Designing a minibinder against a YceD family protein

The target is a YceD family protein from Thermithiobacillus, possibly a single domain of it, and the binder has 65 residues. All structures and binding effects here are model predictions, and experiments could show something different.

Target sequence: MLKTDAKWLDLRQIGERQETLAGQVSTAAMHRLRTVLTQVPPVVEVDLRLRREQAVVVAGGEIRLDGGIQCQRCLGDMPLLLVAPVHSGITASETLIGRMDESLEPVLVEGDRLELSAWVEDEILLSLPIAPMCTAWTGGVCPVSGIEPAVPAT

Starting design: NKFLERELKEIYKSPEADIKSKLVTEVLLKRLKESKGVNKKTIGRVKNFLEQYPEYLKIYRERKQ

The predicted pose of the binder on its target:
């Protein structure tokens, strides 16, 4: 069982048998998330399976975040229940990037370790909705403005 | 891919882009460069963002009515 409270994911510890990285990762070091979310939870949930395929560590699973983000239309705080899928090939080898299975998203590292919080933050940022809008614009009162829309926003 | 990289850089530099868009383009640029622009999953992620960004920018501009 890989540790979710470690600063570094040590790729040397991952062999051909599947290892599990599951549990809570602190957001304390996720400073970029703090600039884009209105509510950053103290932890995010990860459920990842990792195994080595030759010189590539294949990571699959998901990251879950329960926080808040600004509604694109009303500018108010809305809940964000994010599920970020992970299907990555982690390697230090630039030559393997071009030969990696095309279903994998490459992650290039220096050396034999990956900073866990920064990687998780990257995956969250990449999965953020581009134009989040609160459900009030699909037939209800806007949770921030209190205004009932005459026509649902798109 | 030099076209995709250029498009992302224009968004990153744009005074109209909000902090979220700039941070996302920064991560996309990193992934595109790390994959040397040849990984189809990475390219697809970049294309998906670029396809949605014009509508996002339109909504962003309108929210200050």
């Amino acid at each position: 069982m890989l540790k979710t409270d470690a600063k570094w994911l040590d790729l040397r510890q991952i062999g051909e048998r599947q290892e599990t990285l599951a549990g809570q990762v602190s957001t304390a070091a996720m400073h970029r998330l703090r600039t884009v979310l209105t509510q950053v939870p103290p932890v995010v949930e990860v459920d990842l399976r990792l195994r080595r395929e030759q010189a590539v560590v294949v990571a699959g699973g998901e990251i879950r975040l329960d926080g808040g983000i600004q509604c694109q239309r009303c500018l108010g705080d809305m809940p964000l229940l994010l599920v970020a899928p992970v299907h990555s090939g982690i390697t230090a080898s630039e030559t393997l990037i071009g030969r990696m299975d095309e279903s994998l998203e490459p992650v290039l590292v220096e050396g034999d370790r990956l900073e866990l919080s920064a990687w998780v933050e990257d995956e969250i940022l990449l999965s953020l909705p581009i134009a989040p809008m609160c459900t009030a614009w699909t037939g209800g009162v806007c949770p921030v403005s209190g205004i009932e829309p005459a026509v649902p926003a798109t | 891919n030099k076209f995709l990289e250029r498009e992302l850089k224009e968004i990153y530099k744009s005074p109209e882009a909000d902090i979220k868009s700039k941070l996302v383009t920064e991560v996309l640029l990193k992934r595109l460069k790390e994959s040397k622009g040849v990984n189809k999953k990475t390219i697809g992620r970049v294309k998906n963002f670029l396809e949605q960004y014009p509508e996002y920018l339109k909504i962003y501009r309108e929210r200050k009515q």

The starting design meets the target through its second and third helices and the loop between them. On helix 2, K20 and L23 lie against the target's V36 and R32 respectively, V27 and L28 rest on target L126, and K30 and R31 face acidic target residues. The loop passes target P106. Helix 3 runs from the target's E102 and E105, past its I130, to its Q72 and L75. Mutated positions below always belong to the binder.

1. K20->L + L23->D changes helix 2, where K20 lies against target V36 and L128 and hydrogen bonds to the backbone of I130, while L23 touches target R32. The pair makes predicted binding stronger and is carried forward. L20 loses the hydrogen bond but nestles among target V36, L128 and I130, and D23 stays against R32. Leucine plausibly suits this nonpolar patch, and aspartate the nearby positive charge, though their contributions cannot be separated.

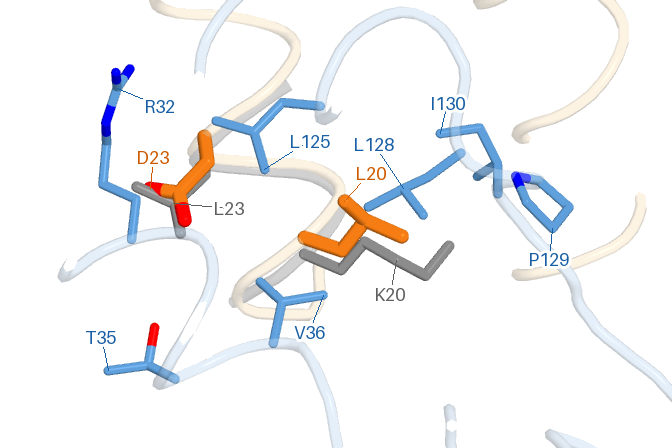
K20->L + L23->D near target R32, V36, L128 and I130, with old side chains gray, new ones orange and target residues blue. Dashes in these pictures mark polar contacts in a single prediction; a bond that most other predictions lack is treated as absent in the text.

2. R31->Y + Y53->V replaces a helix 2 arginine that forms salt bridges with target E105 and E123, and a helix 3 tyrosine that grazes target I130. The modelled variant will presumably bind far more weakly than the best design so far. Y31 lies against target E105, V107, D122 and L126, while V53 remains marginal. Losing a positive charge among acidic residues is a likely cost, although Y53->V may contribute.

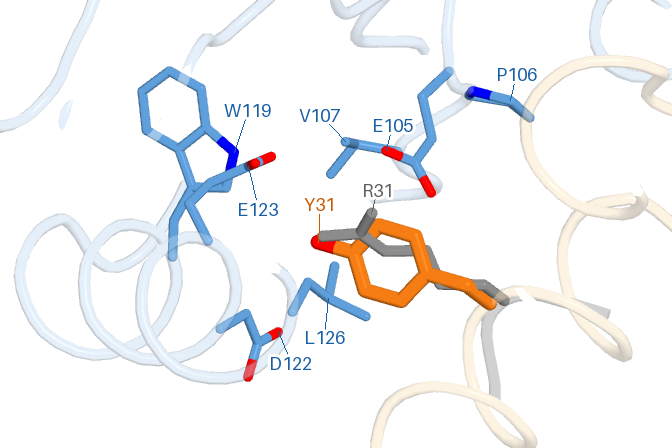
R31->Y beside target E105, V107, D122, E123 and L126.

3. L20->Y puts an aromatic ring where leucine sits among target V36, L128 and I130. This variant's predicted binding falls far below that of the best design so far. Y20 keeps those neighbors and adds hydrogen bonds to the target backbone at P129 and I130, but binder R45 loses its salt bridge to target E123. The bulkier ring may shift how the binder seats, so extra hydrogen bonds need not mean a better fit.

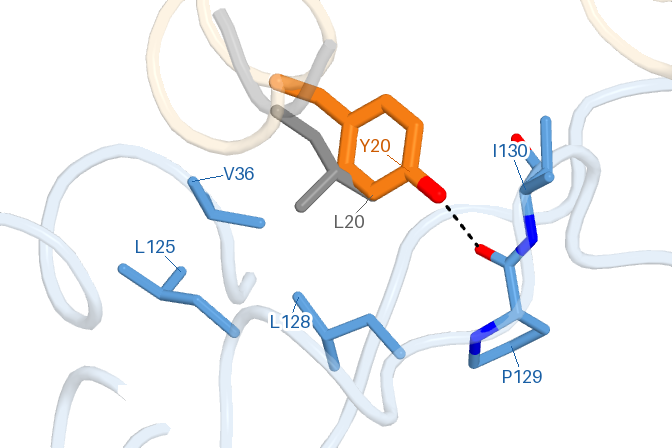
L20->Y with target V36, L128, P129 and I130.

4. V38->T + K41->R + T42->V alters the loop and the start of helix 3. V38 has no lasting target contact, K41 touches target S103 and E105, and T42 brushes target E105 and P106. Per the model, the combination probably boosts affinity, and it becomes the best design so far. R41 extends its reach to target H87 and L104, V42 settles against E105, and T38 stays clear of the target. Closer packing may explain the gain, but no single mutation can be credited.

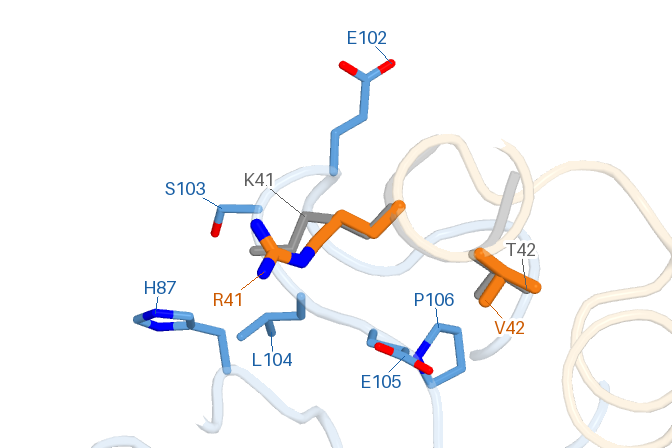
K41->R + T42->V near target H87, S103, L104 and E105.

5. L28->I + Q52->K changes a helix 2 leucine resting on target L126 and a helix 3 glutamine that touches target I130 and hydrogen bonds to its backbone. Together they make predicted binding much weaker. Both new residues keep the same neighbors, but K52 lacks the hydrogen bond. That loss could be responsible, as could the different shape of isoleucine, which branches close to the helix backbone.

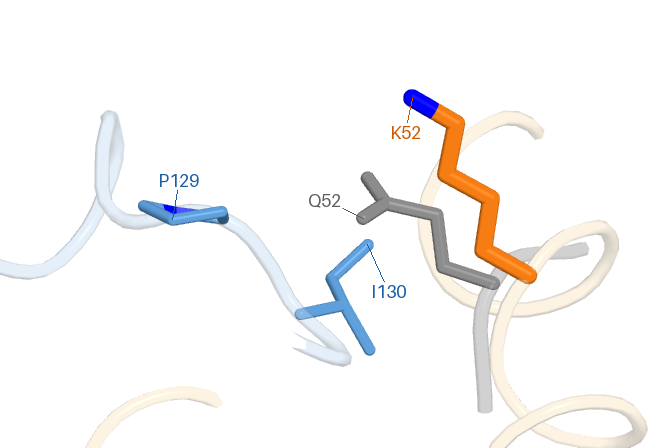
Q52->K beside target P129 and I130.

6. E55->Y replaces a helix 3 glutamate that only skims target A131 and M133. The variant is expected to bind more weakly than the best design so far. Y55 makes fuller contact with both residues, but binder Q52 loses its hydrogen bond to the target's I130 backbone. Accommodating the ring may disturb a more useful interaction nearby.

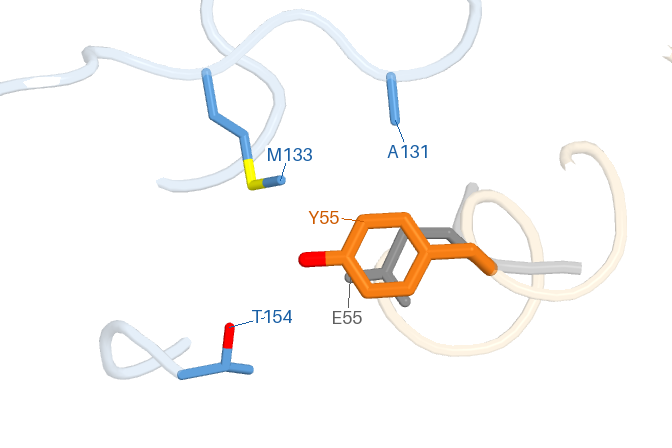
E55->Y near target A131, M133 and T154.

7. N39->F + E55->D changes the same lightly engaged glutamate along with loop residue N39, which hydrogen bonds to the backbone of target L104 and touches P106. In the prediction, this variant greatly underperforms the best design so far. F39 still meets P106, but its ring cannot supply the hydrogen bond, and D55 falls out of contact. Binder R41 also loses target S103 and L104, and Q52 loses its backbone bond. N39 may help position the loop, though the two mutations are confounded.

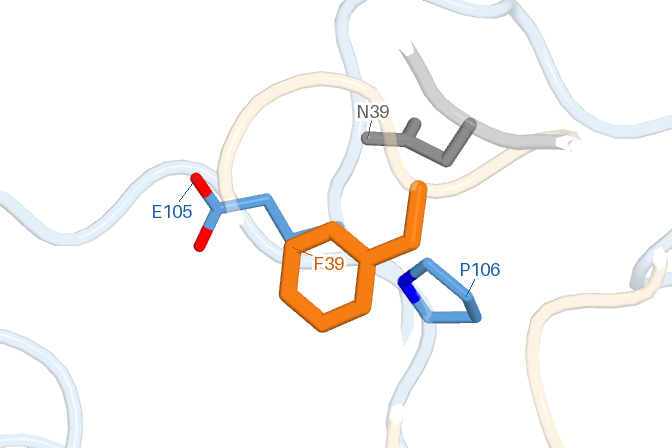
N39->F near target E105 and P106, with the old binder laid onto the new pose.

8. R31->F + E34->K + E62->D replaces the arginine paired with target E105 and E123, a helix 2 glutamate against target L108, and a helix 3 glutamate against target V151. The model suggests a steep drop in affinity. F31 now lies on target D122, L125 and L126, K34 pairs with D122, and D62 has no stable partner. Binder L20, D23 and V27 each lose contact with a neighbor on the target, suggesting that helix 2 shifts once the R31 salt bridges are gone. Any of the three mutations may contribute.

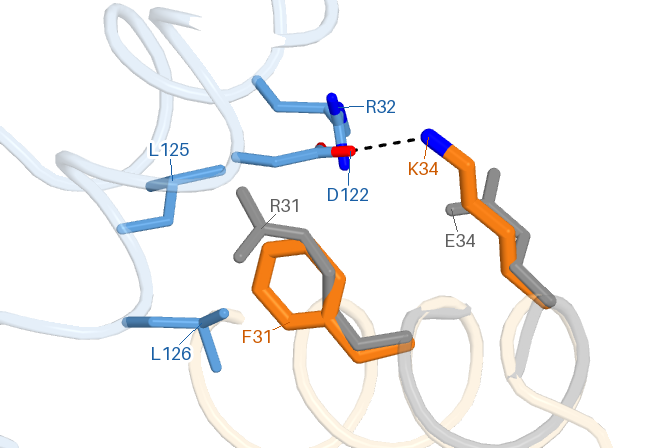
R31->F + E34->K near target D122, L125 and L126, with the old binder laid onto the new pose.

9. I19->L swaps a helix 2 residue that just brushes target T35 and V36. It leaves predicted binding about the same and is not kept. L19 only grazes V36, and the salt bridge from binder K30 to target D122 disappears. This edge position apparently tolerates either nonpolar shape, and that salt bridge seems dispensable.

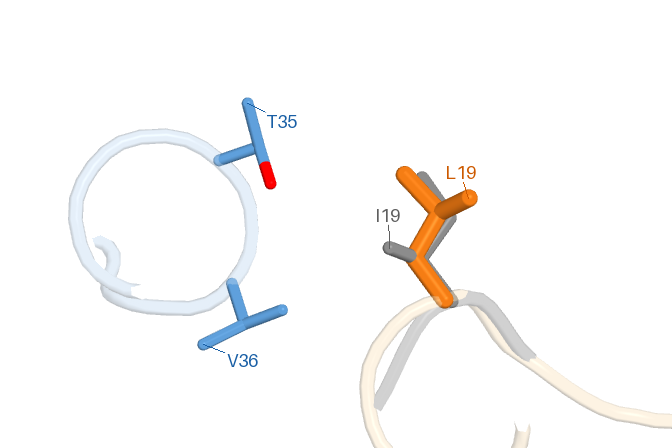
I19->L beside target T35 and V36.

10. E62->L changes only the glutamate that lies against target V151, near the end of helix 3. The variant is predicted to bind far more weakly than the best design so far. Although leucine might seem a natural partner for valine, L62 makes no lasting target contact, and binder Q52 again loses its backbone hydrogen bond. These changes do not fully explain so large an effect.

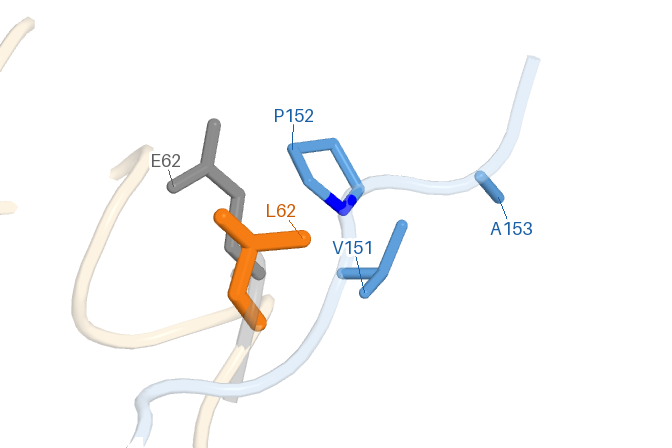
E62->L near target V151, P152 and A153.

11. V24->A + V27->A + E62->Q trims two helix 2 valines and neutralizes the glutamate next to target V151. V24 lightly touches target L125, L126 and I130, while V27 rests on target D122 and L126. The variant's computed binding falls well short of the best design so far. A24 only grazes I130, A27 keeps only L126, and Q62 loses V151. Thinner nonpolar packing is a plausible cost, but every replacement of E62 has also accompanied a large predicted loss.

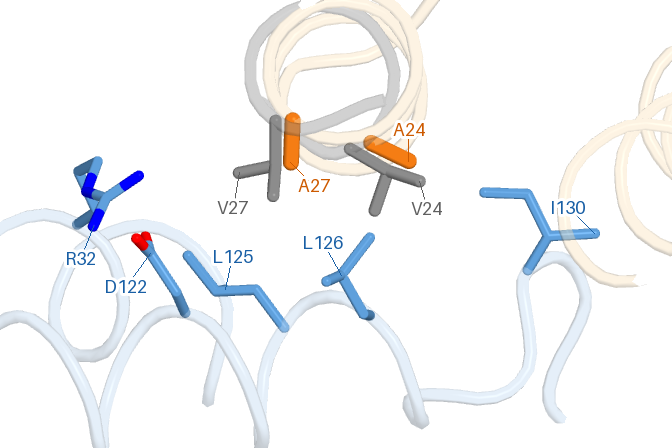
V24->A + V27->A near target D122, L125, L126 and I130.

12. S21->R + D23->Y + R31->Q changes helix 2, where S21 skims target I130, D23 touches target R32, and R31 pairs with target E105 and E123. Per the model, affinity probably falls sharply. The binder can no longer be placed reliably, so its new contacts are unknown. Removing complementary charges while adding bulk could account for this, without singling out one mutation.

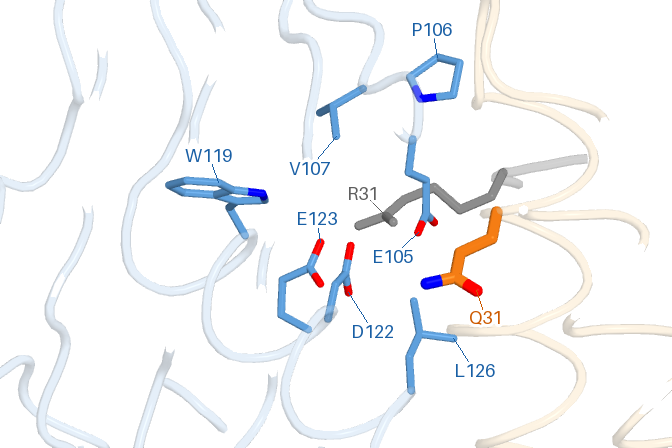
R31->Q near target E105, D122 and E123, with the variant laid onto the earlier design's pose.

13. R31->L changes only the arginine that bridges target E105 and E123. It makes predicted binding weaker. L31 touches E105 but cannot pair with either carboxylate. This isolates position 31 and, in agreement with the tyrosine, phenylalanine and glutamine variants, suggests that its positive charge matters.

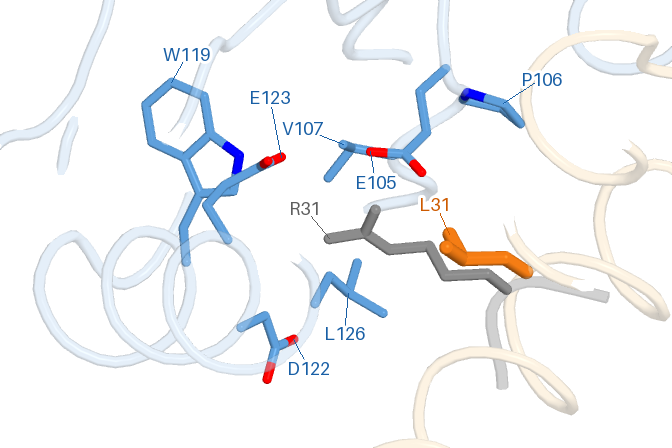
R31->L among target E105, D122, E123 and L126.

14. L28->P + R41->E + F49->Y alters the leucine on target L126, the arginine along target H87, S103, L104 and E105, and a helix 3 phenylalanine on target I130. The modelled variant will presumably bind much more weakly than the best design so far. No dependable binding arrangement emerges. Proline could disrupt helix 2, and glutamate could be repelled by the target's E102 and E105, but both explanations are inferences from chemistry alone.

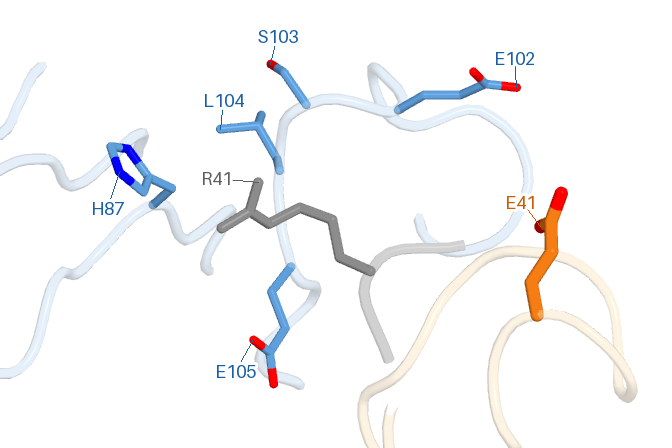
R41->E near target H87, E102 and E105, with the variant laid onto the earlier design's pose.

15. K30->R + E34->Y changes helix 2 residues that pair with target D122 and touch target L108, respectively. The variant's predicted binding parallels the best design so far, and it is not adopted. Y34 spreads over target I97, P106, V107 and L108, hydrogen bonding to the backbone of P106 and L108. R30 keeps the salt bridge but approaches the positively charged target R32. Repulsion may offset the added packing, or neither change may matter much.

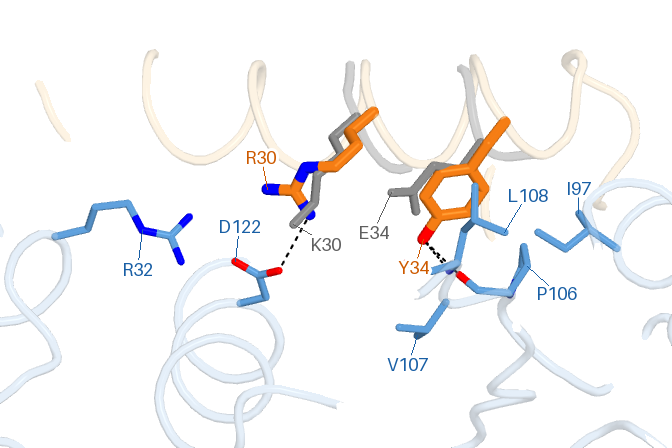
K30->R + E34->Y near target R32, I97, P106, L108 and D122.

16. R41->K restores lysine where arginine touches target H87, S103, L104 and E105. According to the model, affinity probably stays about the same, and arginine is retained. K41 contacts only S103, including a hydrogen bond to its backbone. Either positive side chain seems adequate, so arginine's wider reach is unlikely to explain the gain in variant 4 by itself.

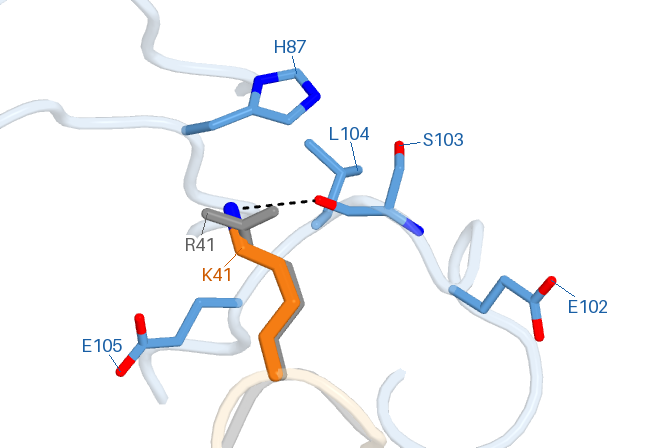
R41->K beside target H87, S103, L104 and E105.

17. P54->A replaces a helix 3 proline that has no lasting contact with the target. It makes predicted binding stronger and is kept. A54 is also out of contact, while binder I19 now settles onto target T35 and V36 and K30 loses its salt bridge. Alanine favors helices and may let the binder sit better, but local contacts do not explain the gain.

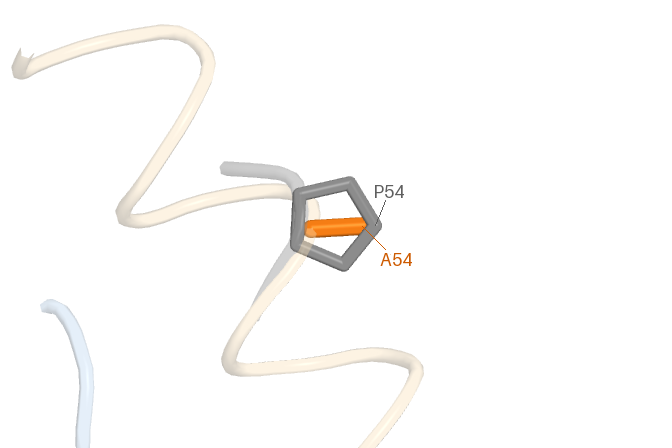
P54->A, with no target residue close enough to be drawn.

The best design overall is variant 17, carrying K20->L + L23->D + V38->T + K41->R + T42->V + P54->A. It is predicted to bind far better than the starting design, and its interface is modelled with confidence.

Final design: NKFLERELKEIYKSPEADILSKDVTEVLLKRLKESKGTNKRVIGRVKNFLEQYAEYLKIYRERKQ

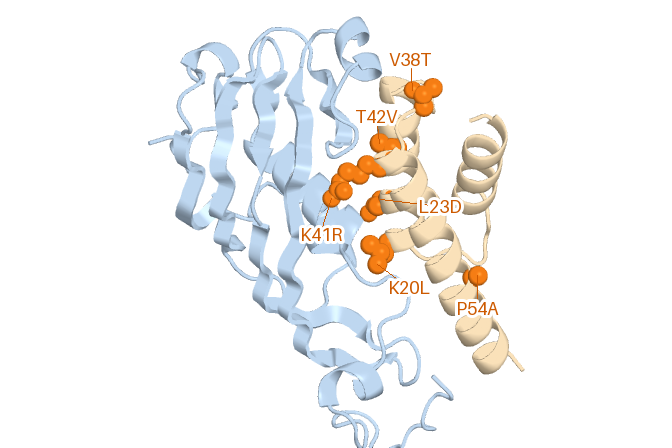
The whole final complex, with the target pale blue, the binder pale orange and side chains that differ from the start as orange spheres.

The predictions favor a binder that combines nonpolar packing with well-placed charges. Binder L20 fits the patch formed by target V36, L128 and I130, better than the larger tyrosine does. Binder V24, V27, L28 and F49 cover target L125, L126 and I130, although none was tested alone. Facing the acidic target residues E105 and E123, the model favors arginine at binder position 31, accompanied by R45. Position 41 accepts arginine or lysine, and D23 offers a negative charge near target R32.

The favored designs also keep polar side chains at binder N39 and Q52, which hydrogen bond to the target backbone at L104 and I130. They retain glutamate at 62, for reasons that remain unclear, and do better with alanine than proline at 54. The predictions argue against removing the charge at 31, placing tyrosine at 20 or 55, or assuming that a side chain helps simply because it touches more of the target.